A helical tyrosine, touched by all three binding loops of the starting nanobody, marks this site on CCR4-NOT transcription complex subunit 9. The structures and binding effects described here are model predictions, and experiments might show otherwise.

Target sequence: VATFILQKILLDDTGLAYICQTYERFSHVAMILGKMVLALSKDPSARLLKHVVRCYLRLSDNPRAKEALRQCLPDQLKDSTFLPVLKDDNTTKRWLSQLIKNLQEPGLADPRTIAMPQ

Starting nanobody: EVQLVESGGGLVQPGGSLRLSCAASGVTFSAYIMGWFRQAPGKGREFVATHSNIAGIERTNYADSVKGRFTISRDNAGNSVYLQMNSLRAEDTAVYYCLFLRISDDWFSDDNRYWGQGTQVTVSS

Predicted complex (target, then binder):
Amino acid sequence: VATFILQKILLDDTGLAYICQTYERFSHVAMILGKMVLALSKDPSARLLKHVVRCYLRLSDNPRAKEALRQCLPDQLKDSTFLPVLKDDNTTKRWLSQLIKNLQEPGLADPRTIAMPQ
Amino acid sequence: EVQLVESGGGLVQPGGSLRLSCAASGVTFSAYIMGWFRQAPGKGREFVATHSNIAGIERTNYADSVKGRFTISRDNAGNSVYLQMNSLRAEDTAVYYCLFLRISDDWFSDDNRYWGQGTQVTVSS
């Protein structure tokens, strides 16, 4: 229930802008989602995972949040942890693939470029 | 006022090891990217390794040229970062600079980027 409400807020342009206005708001949401991924790795639920993936994908539409997600997206979403859970869920597989692609694109805050002197 | 002090550089033979330290003062660590860059004579400053803590997730990144040989770490208090350099090669010769980038409510701002003065590493037989 709480995850569904969070997804609804993030899908709204004003909601996304509000959450991403400061690092503090973003980090609270990202920490909640990260804890859910950890819990899902232990007790899988395809329905809940779908909502979590959609939330991450939506966050990646914001340039600042996208850059932070390059550093904080849980490894379980990038490895094979959830492949069995997603075997029959092509929609979530597509969302996850798009999320990973979005985070590989060059960004304003790439650690290699943002850290360079200038 | 943030200050970064590097140490641990020196002269070492190929195949040897060194451990660089970067002591940070004047910082309160909540979200950050911290790490090491190096600059060889006549070349630009290049990425070596970073350690980050963003949204409660700690992550390390390494340049391909140092993977498997260098290890970045942070002490328990979080005020120092270390670079363990093993299997050193002549091409690792450079001045090594510590970086600290604090993440604030303005996210990734230049006002939150700090560099140390550098420590020389020389790998020579």

Numbering is sequential along each chain and follows no antibody scheme. The tyrosine is target Y23, contacted by binder A31 in CDR1, I54 and A55 in CDR2, and I103 and W107 in CDR3. CDR2 also meets target Q71, C72 and D75, while CDR3 and the framework reach the target segment around R112 and I114. Each candidate is made from, and compared with, the incumbent, the best design so far.

## Methionine and proline in CDR3

I103M/D105P gives a far poorer predicted binder. In the incumbent, I103 rests against target Y23, and D105 touches target T22 near E24. The candidate cannot be placed reliably. Proline may distort the loop, but its effect cannot be separated from the methionine's.

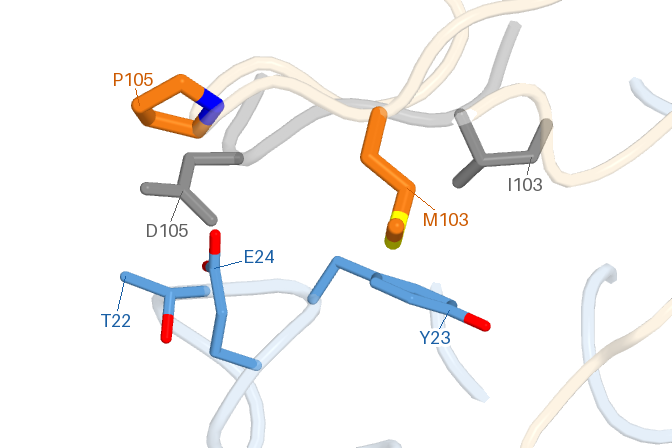
I103M/D105P beside target T22, Y23 and E24, with old side chains gray, new ones orange and target residues blue. Each close-up shows one of several predicted models, with close polar atoms joined by dashes; some don't hold up in repeat predictions, and the text doesn't count them.

## Proline in CDR2

With G56P, predicted affinity decreases sharply. Binder G56 only grazes target M31, yet replacing it leaves no dependable binding mode. The glycine probably permits a backbone shape that proline's ring forbids.

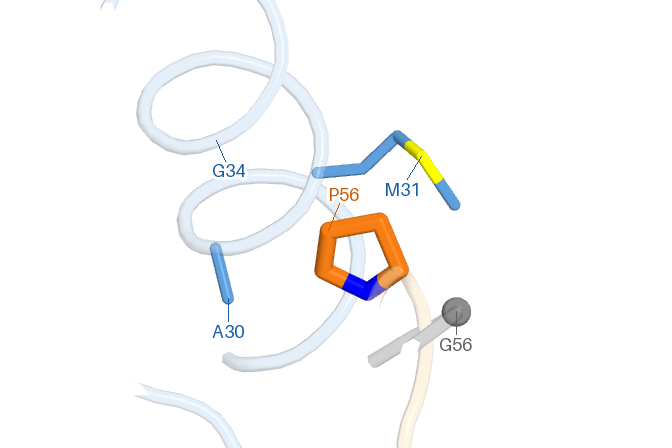
G56P near target A30, M31 and G34.

## Proline in CDR1

A31P ranks about the same, so the starting design stays. Proline lies against target Y23 just as alanine does, although binder F108 loses contact with target A109. Either compact side chain appears to fit here.

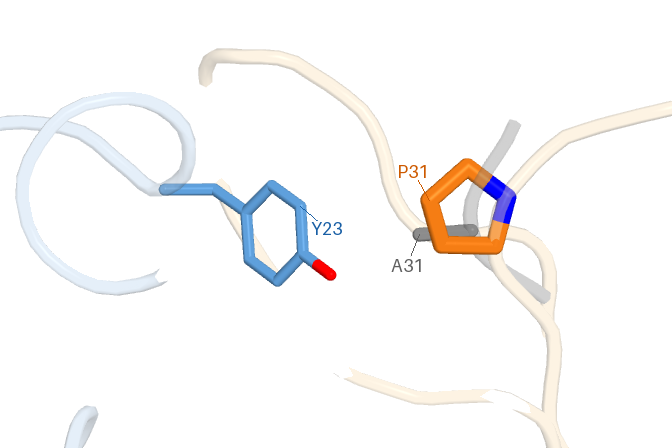
A31P next to target Y23.

## Positions 57 and 104

I57Y/S104T is a better predicted binder and becomes the incumbent. Binder I57 touches target C72; tyrosine keeps that contact, extends to P74 and hydrogen-bonds to the backbone of D75. Binder residue 104 only brushes target Y23 either way. The broad ring and its hydroxyl are the likelier explanation, though neither swap is tested alone.

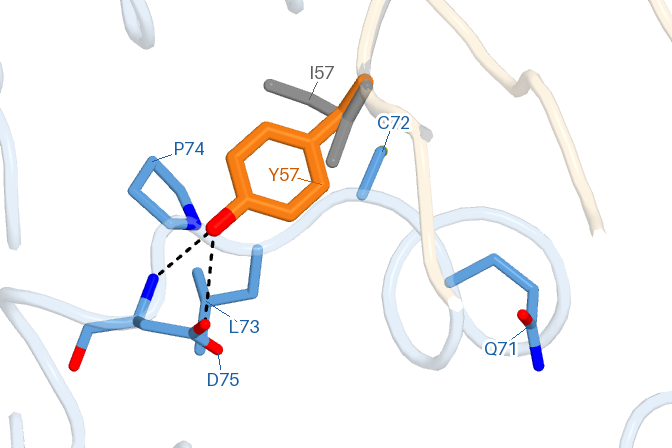
I57Y along target Q71 through D75.

## Valine and serine in CDR3

Predicted affinity increases with I103V/D105S, and both swaps carry forward. Valine preserves the packing against target Y23. Serine removes a negative charge close to target E24 and hydrogen-bonds to that glutamate, while its backbone bonds to the backbone of Y23. Binder I33 and L101 also gain contacts with target Q71 and I114, respectively. Trading repulsion for a hydrogen bond plausibly helps, though valine may contribute.

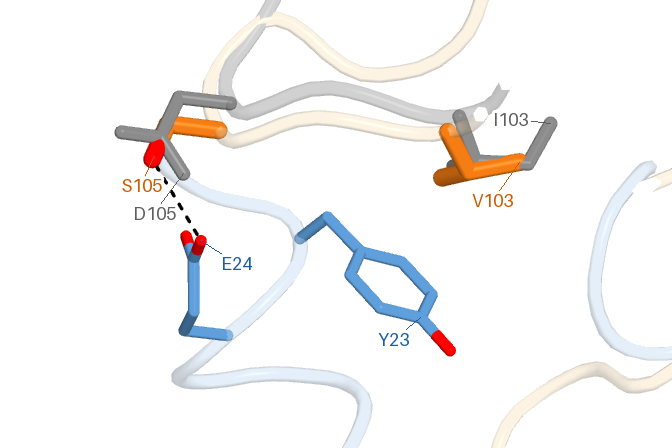
I103V/D105S facing target Y23 and E24.

## Positions 31 and 57

The calculation strongly disfavors A31L/Y57D. No trustworthy complex emerges, leaving only the old contacts as clues. Leucine may crowd target Y23, while aspartate gives up the ring lying on target C72 and P74 and would bring negative charge toward D75.

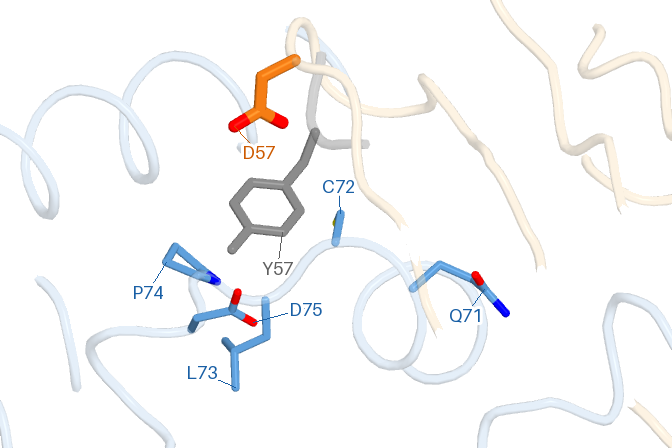
Y57D beside target C72, P74 and D75.

## Positions 105 and 113

S105W/R113V is expected to be a much weaker binder. Binder S105 hydrogen-bonds to target E24 and the Y23 backbone, whereas binder R113 only skims target I114. The candidate's placement is uncertain, but a bulky indole in that close polar contact seems the likelier problem.

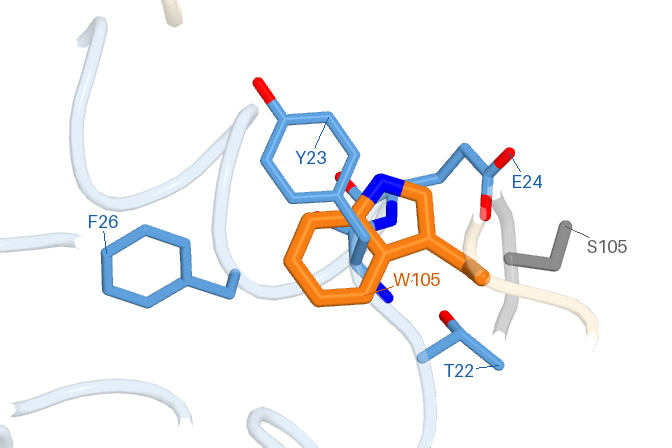
S105W, overlaid on the earlier design's pose, near target T22, Y23, E24 and F26.

## Positions 57 and 108

Y57F/F108V ranks far worse. Phenylalanine still covers target C72 and P74 and adds G34, but lacks the hydroxyl for hydrogen bonding to D75. At binder position 108, valine touches target I114 instead of E67 and A68. The missing hydroxyl, the loss of aromatic packing on that helix, or both could be responsible.

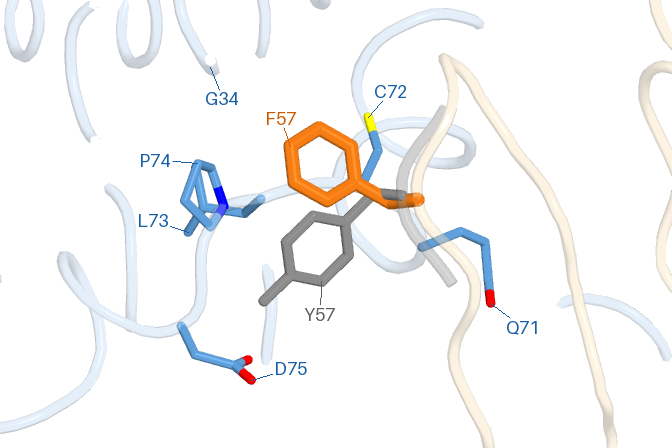
Y57F among target G34, C72, P74 and D75.

## Positions 54 and 107

A large decrease in predicted affinity follows I54W/W107F. In the incumbent, I54 fits among target A68, Q71 and C72. Binder W107 lies against target C20, T22, Y23, F26, R64 and A65 and hydrogen-bonds to the C20 backbone. With no reliable new pose, the reasons are inferred: tryptophan may overfill position 54, and phenylalanine offers less surface and no side-chain donor at 107.

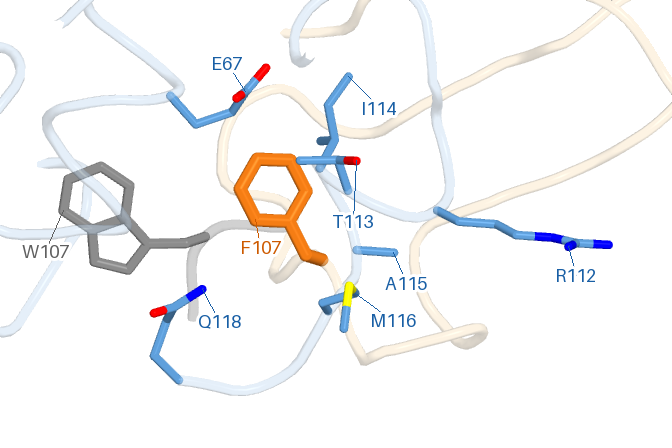
W107F, superimposed on the earlier design's pose, with target E67, R112 through M116, and Q118.

## Positions 103 and 110

V103S/D110N is a much poorer predicted binder. Serine still touches target Y23, and N110 adds a backbone hydrogen bond to target R64. Contacts shift elsewhere: binder A31 leaves target Y23, and A55 loses its hydrogen bond to that tyrosine while gaining packing on target A30 and M31. A nonpolar residue at 103 may help hold the loops around Y23, though the swaps are not separated.

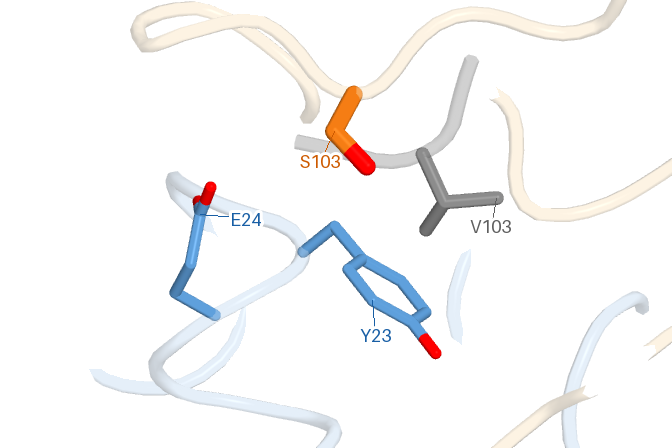
V103S by target Y23 and E24, with the old binder laid onto the new pose.

## Positions 52 and 55

S52T/A55S is heavily disfavored by the calculation. Threonine keeps the hydrogen bond to target Q71 and adds packing there, while serine retains alanine's contacts and adds a hydrogen bond to target S27. These contacts do not explain the result.

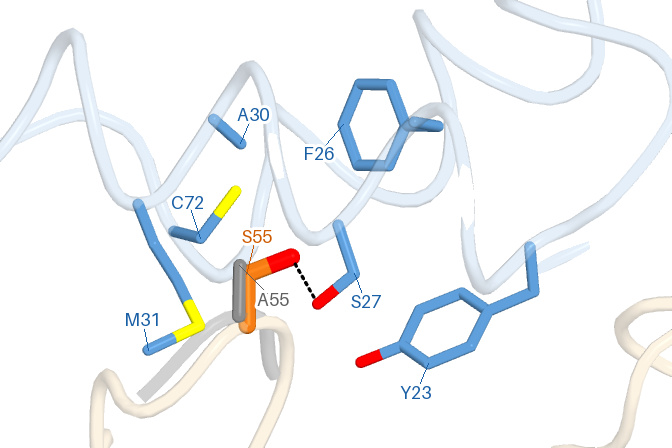
A55S surrounded by target Y23, S27, A30 and C72.

## Valine at 54

I54V ranks worse. Valine touches the same target residues, A68, Q71 and C72, with one carbon fewer, and binder S105 loses its backbone bond to target Y23. This lone swap suggests that isoleucine fills the space better and helps seat the neighboring loop.

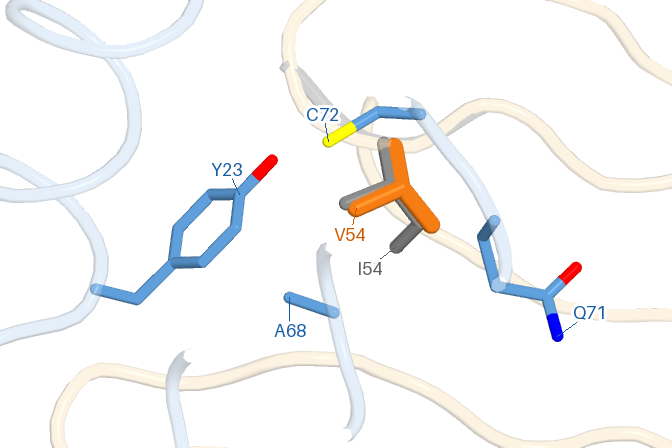
I54V among target Y23, A68, Q71 and C72.

## Tyrosine at 33

On its own, I33Y decreases predicted affinity greatly. Isoleucine touches target Q71 and I114, while tyrosine keeps only Q71. Binder A31 also loses target Y23, and S105 loses its hydrogen bonds to target Y23 and E24. In this background, the larger ring appears to disturb the fit around Y23.

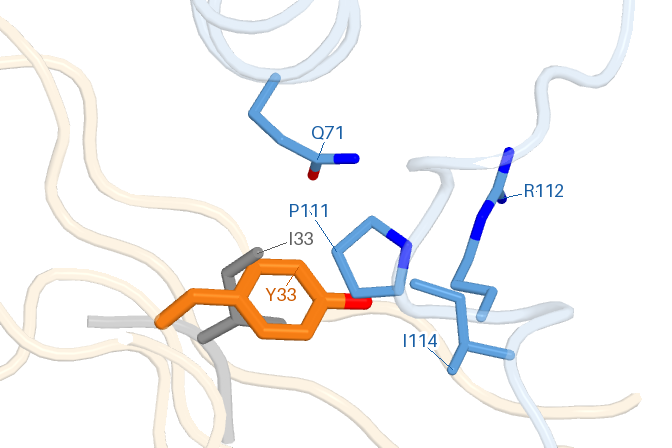
I33Y near target Q71, P111, R112 and I114.

## Positions 33 and 108

I33R/F108L is expected to bind far more weakly. The incumbent's I33 meets target Q71 and I114, and its F108 covers target E67 and A68; the candidate has no credible docked arrangement. Burying arginine's charge may be costly, and leucine may be a poor substitute for the flat ring.

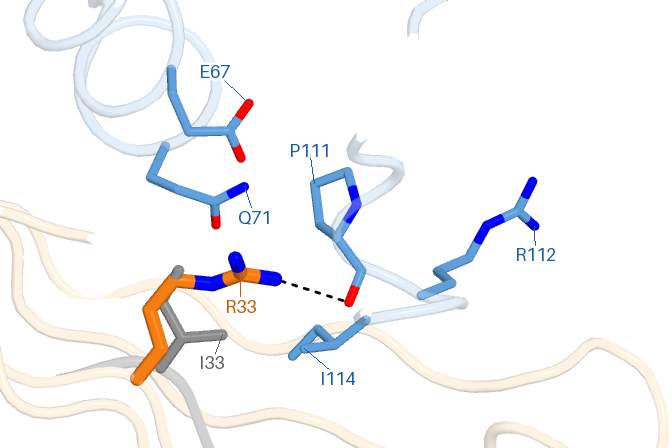
I33R with target E67, Q71, P111, R112 and I114.

## Methionine at 99

The calculation favors L99M, which joins the incumbent. Leucine has no consistent target contact, and methionine only grazes target I114. Packing on I114 shifts, with binder F37 gaining it and L101 losing it. The flexible side chain may help indirectly by rearranging its neighbors, but the contacts offer no firm explanation.

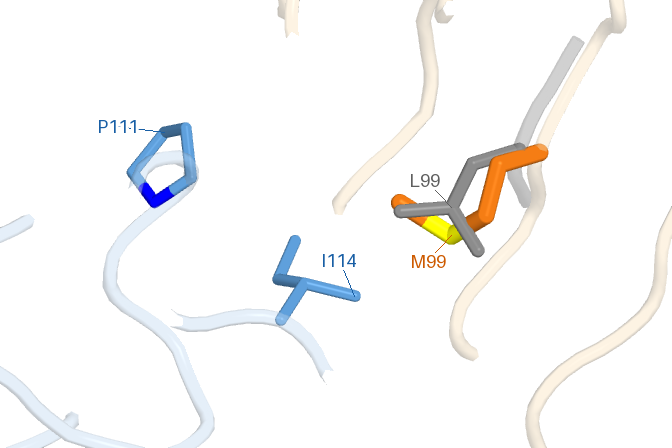
L99M near target P111 and I114.

## Positions 33 and 58

I33Y/E58G ranks far worse than the new incumbent. Tyrosine keeps target Q71 and trades A109 for P111, while binder position 58 makes no lasting contact either way. Binder S105 again loses its hydrogen bond to target E24. That echoes the lone tyrosine swap, though glycine could also loosen CDR2.

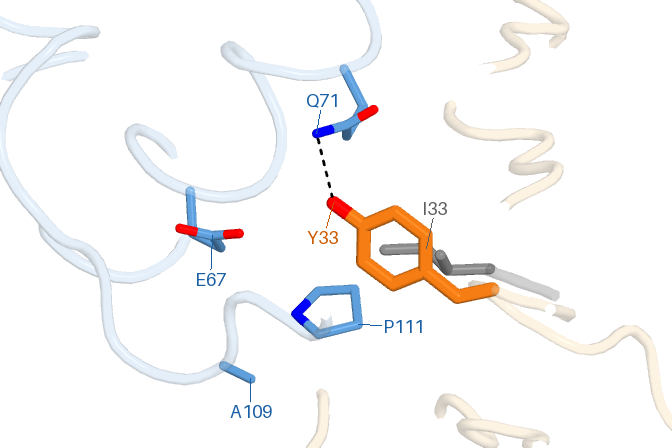
I33Y beside target E67, Q71, A109 and P111.

## Positions 59 and 108

Predicted affinity falls steeply with R59I/F108G. Binder R59 forms a salt bridge with target D75 and hydrogen-bonds to the backbone of R70, Q71 and L73. Binder F108 rests on target E67, A68, L108 and A109. Isoleucine cannot supply those polar interactions and glycine has no side chain to pack, so either could explain why no convincing complex results.

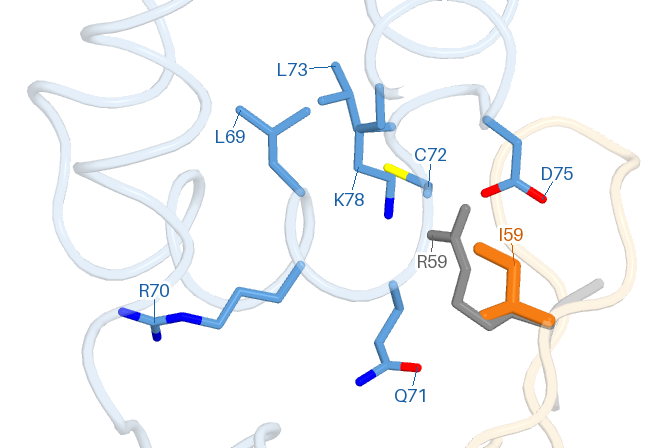
R59I, placed on the earlier design's pose, with target R70, Q71, L73, D75 and K78.

## Positions 29 and 33

F29S/I33Y is expected to be a stronger binder and takes over as the incumbent. Tyrosine again touches target Q71 and P111, but now also packs against E67 and hydrogen-bonds to it. Binder F108 gains target R64 and loses A68, and Y57 loses its bond to the target D75 backbone. Binder position 29 has no stable target contact before or after. Since the other I33Y candidates rank far worse, F29S may reshape CDR1 so that the ring fits, though F29S is never tested alone.

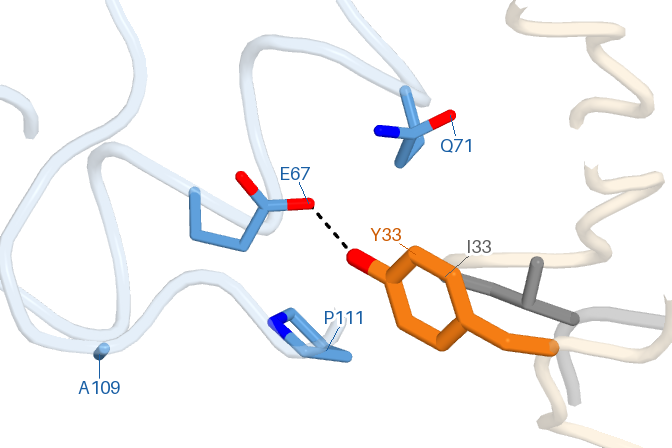
I33Y with target E67, Q71, A109 and P111.

## The overall best design

This last candidate carries F29S/I33Y/I57Y/L99M/I103V/S104T/D105S. It is a far better predicted binder than the start, and its interface is modelled with confidence.

Final sequence: EVQLVESGGGLVQPGGSLRLSCAASGVTSSAYYMGWFRQAPGKGREFVATHSNIAGYERTNYADSVKGRFTISRDNAGNSVYLQMNSLRAEDTAVYYCMFLRVTSDWFSDDNRYWGQGTQVTVSS

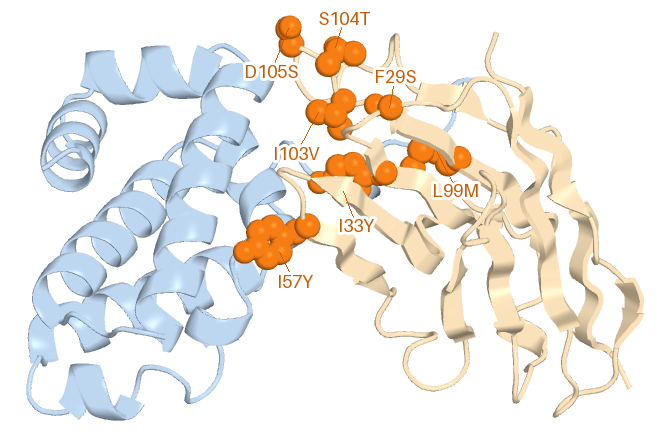
The final complex, with the target pale blue, the binder pale orange and side chains that differ from the start as orange spheres.

## What this target wants

Around target Y23, the predictions favor compact binder residues, alanine at 31 and 55 and valine at 103, alongside the broad indole of W107. Next to target E24, they favor a small, neutral hydrogen-bonding residue at binder position 105.

From target A68 to D75, the favored binder offers serine at 52, isoleucine at 54, tyrosine at 57 and arginine at 59, combining close nonpolar packing with hydrogen bonds and a salt bridge. Binder G56 probably preserves that loop's shape. Near target E67 and P111, the calculation prefers binder F108 and Y33, the latter only when accompanied by S29. It also favors binder M99, despite little direct contact.

The swaps disfavored in isolation are G56P, I54V and I33Y. Paired swaps give less specific warnings against bulk at binder positions 31, 54 and 105, proline at 105, negative charge facing target E24 or D75, and smaller replacements for binder R59, W107 or F108. An added hydrogen bond is not enough reason to keep a swap, since candidates can gain one and still be much poorer predicted binders.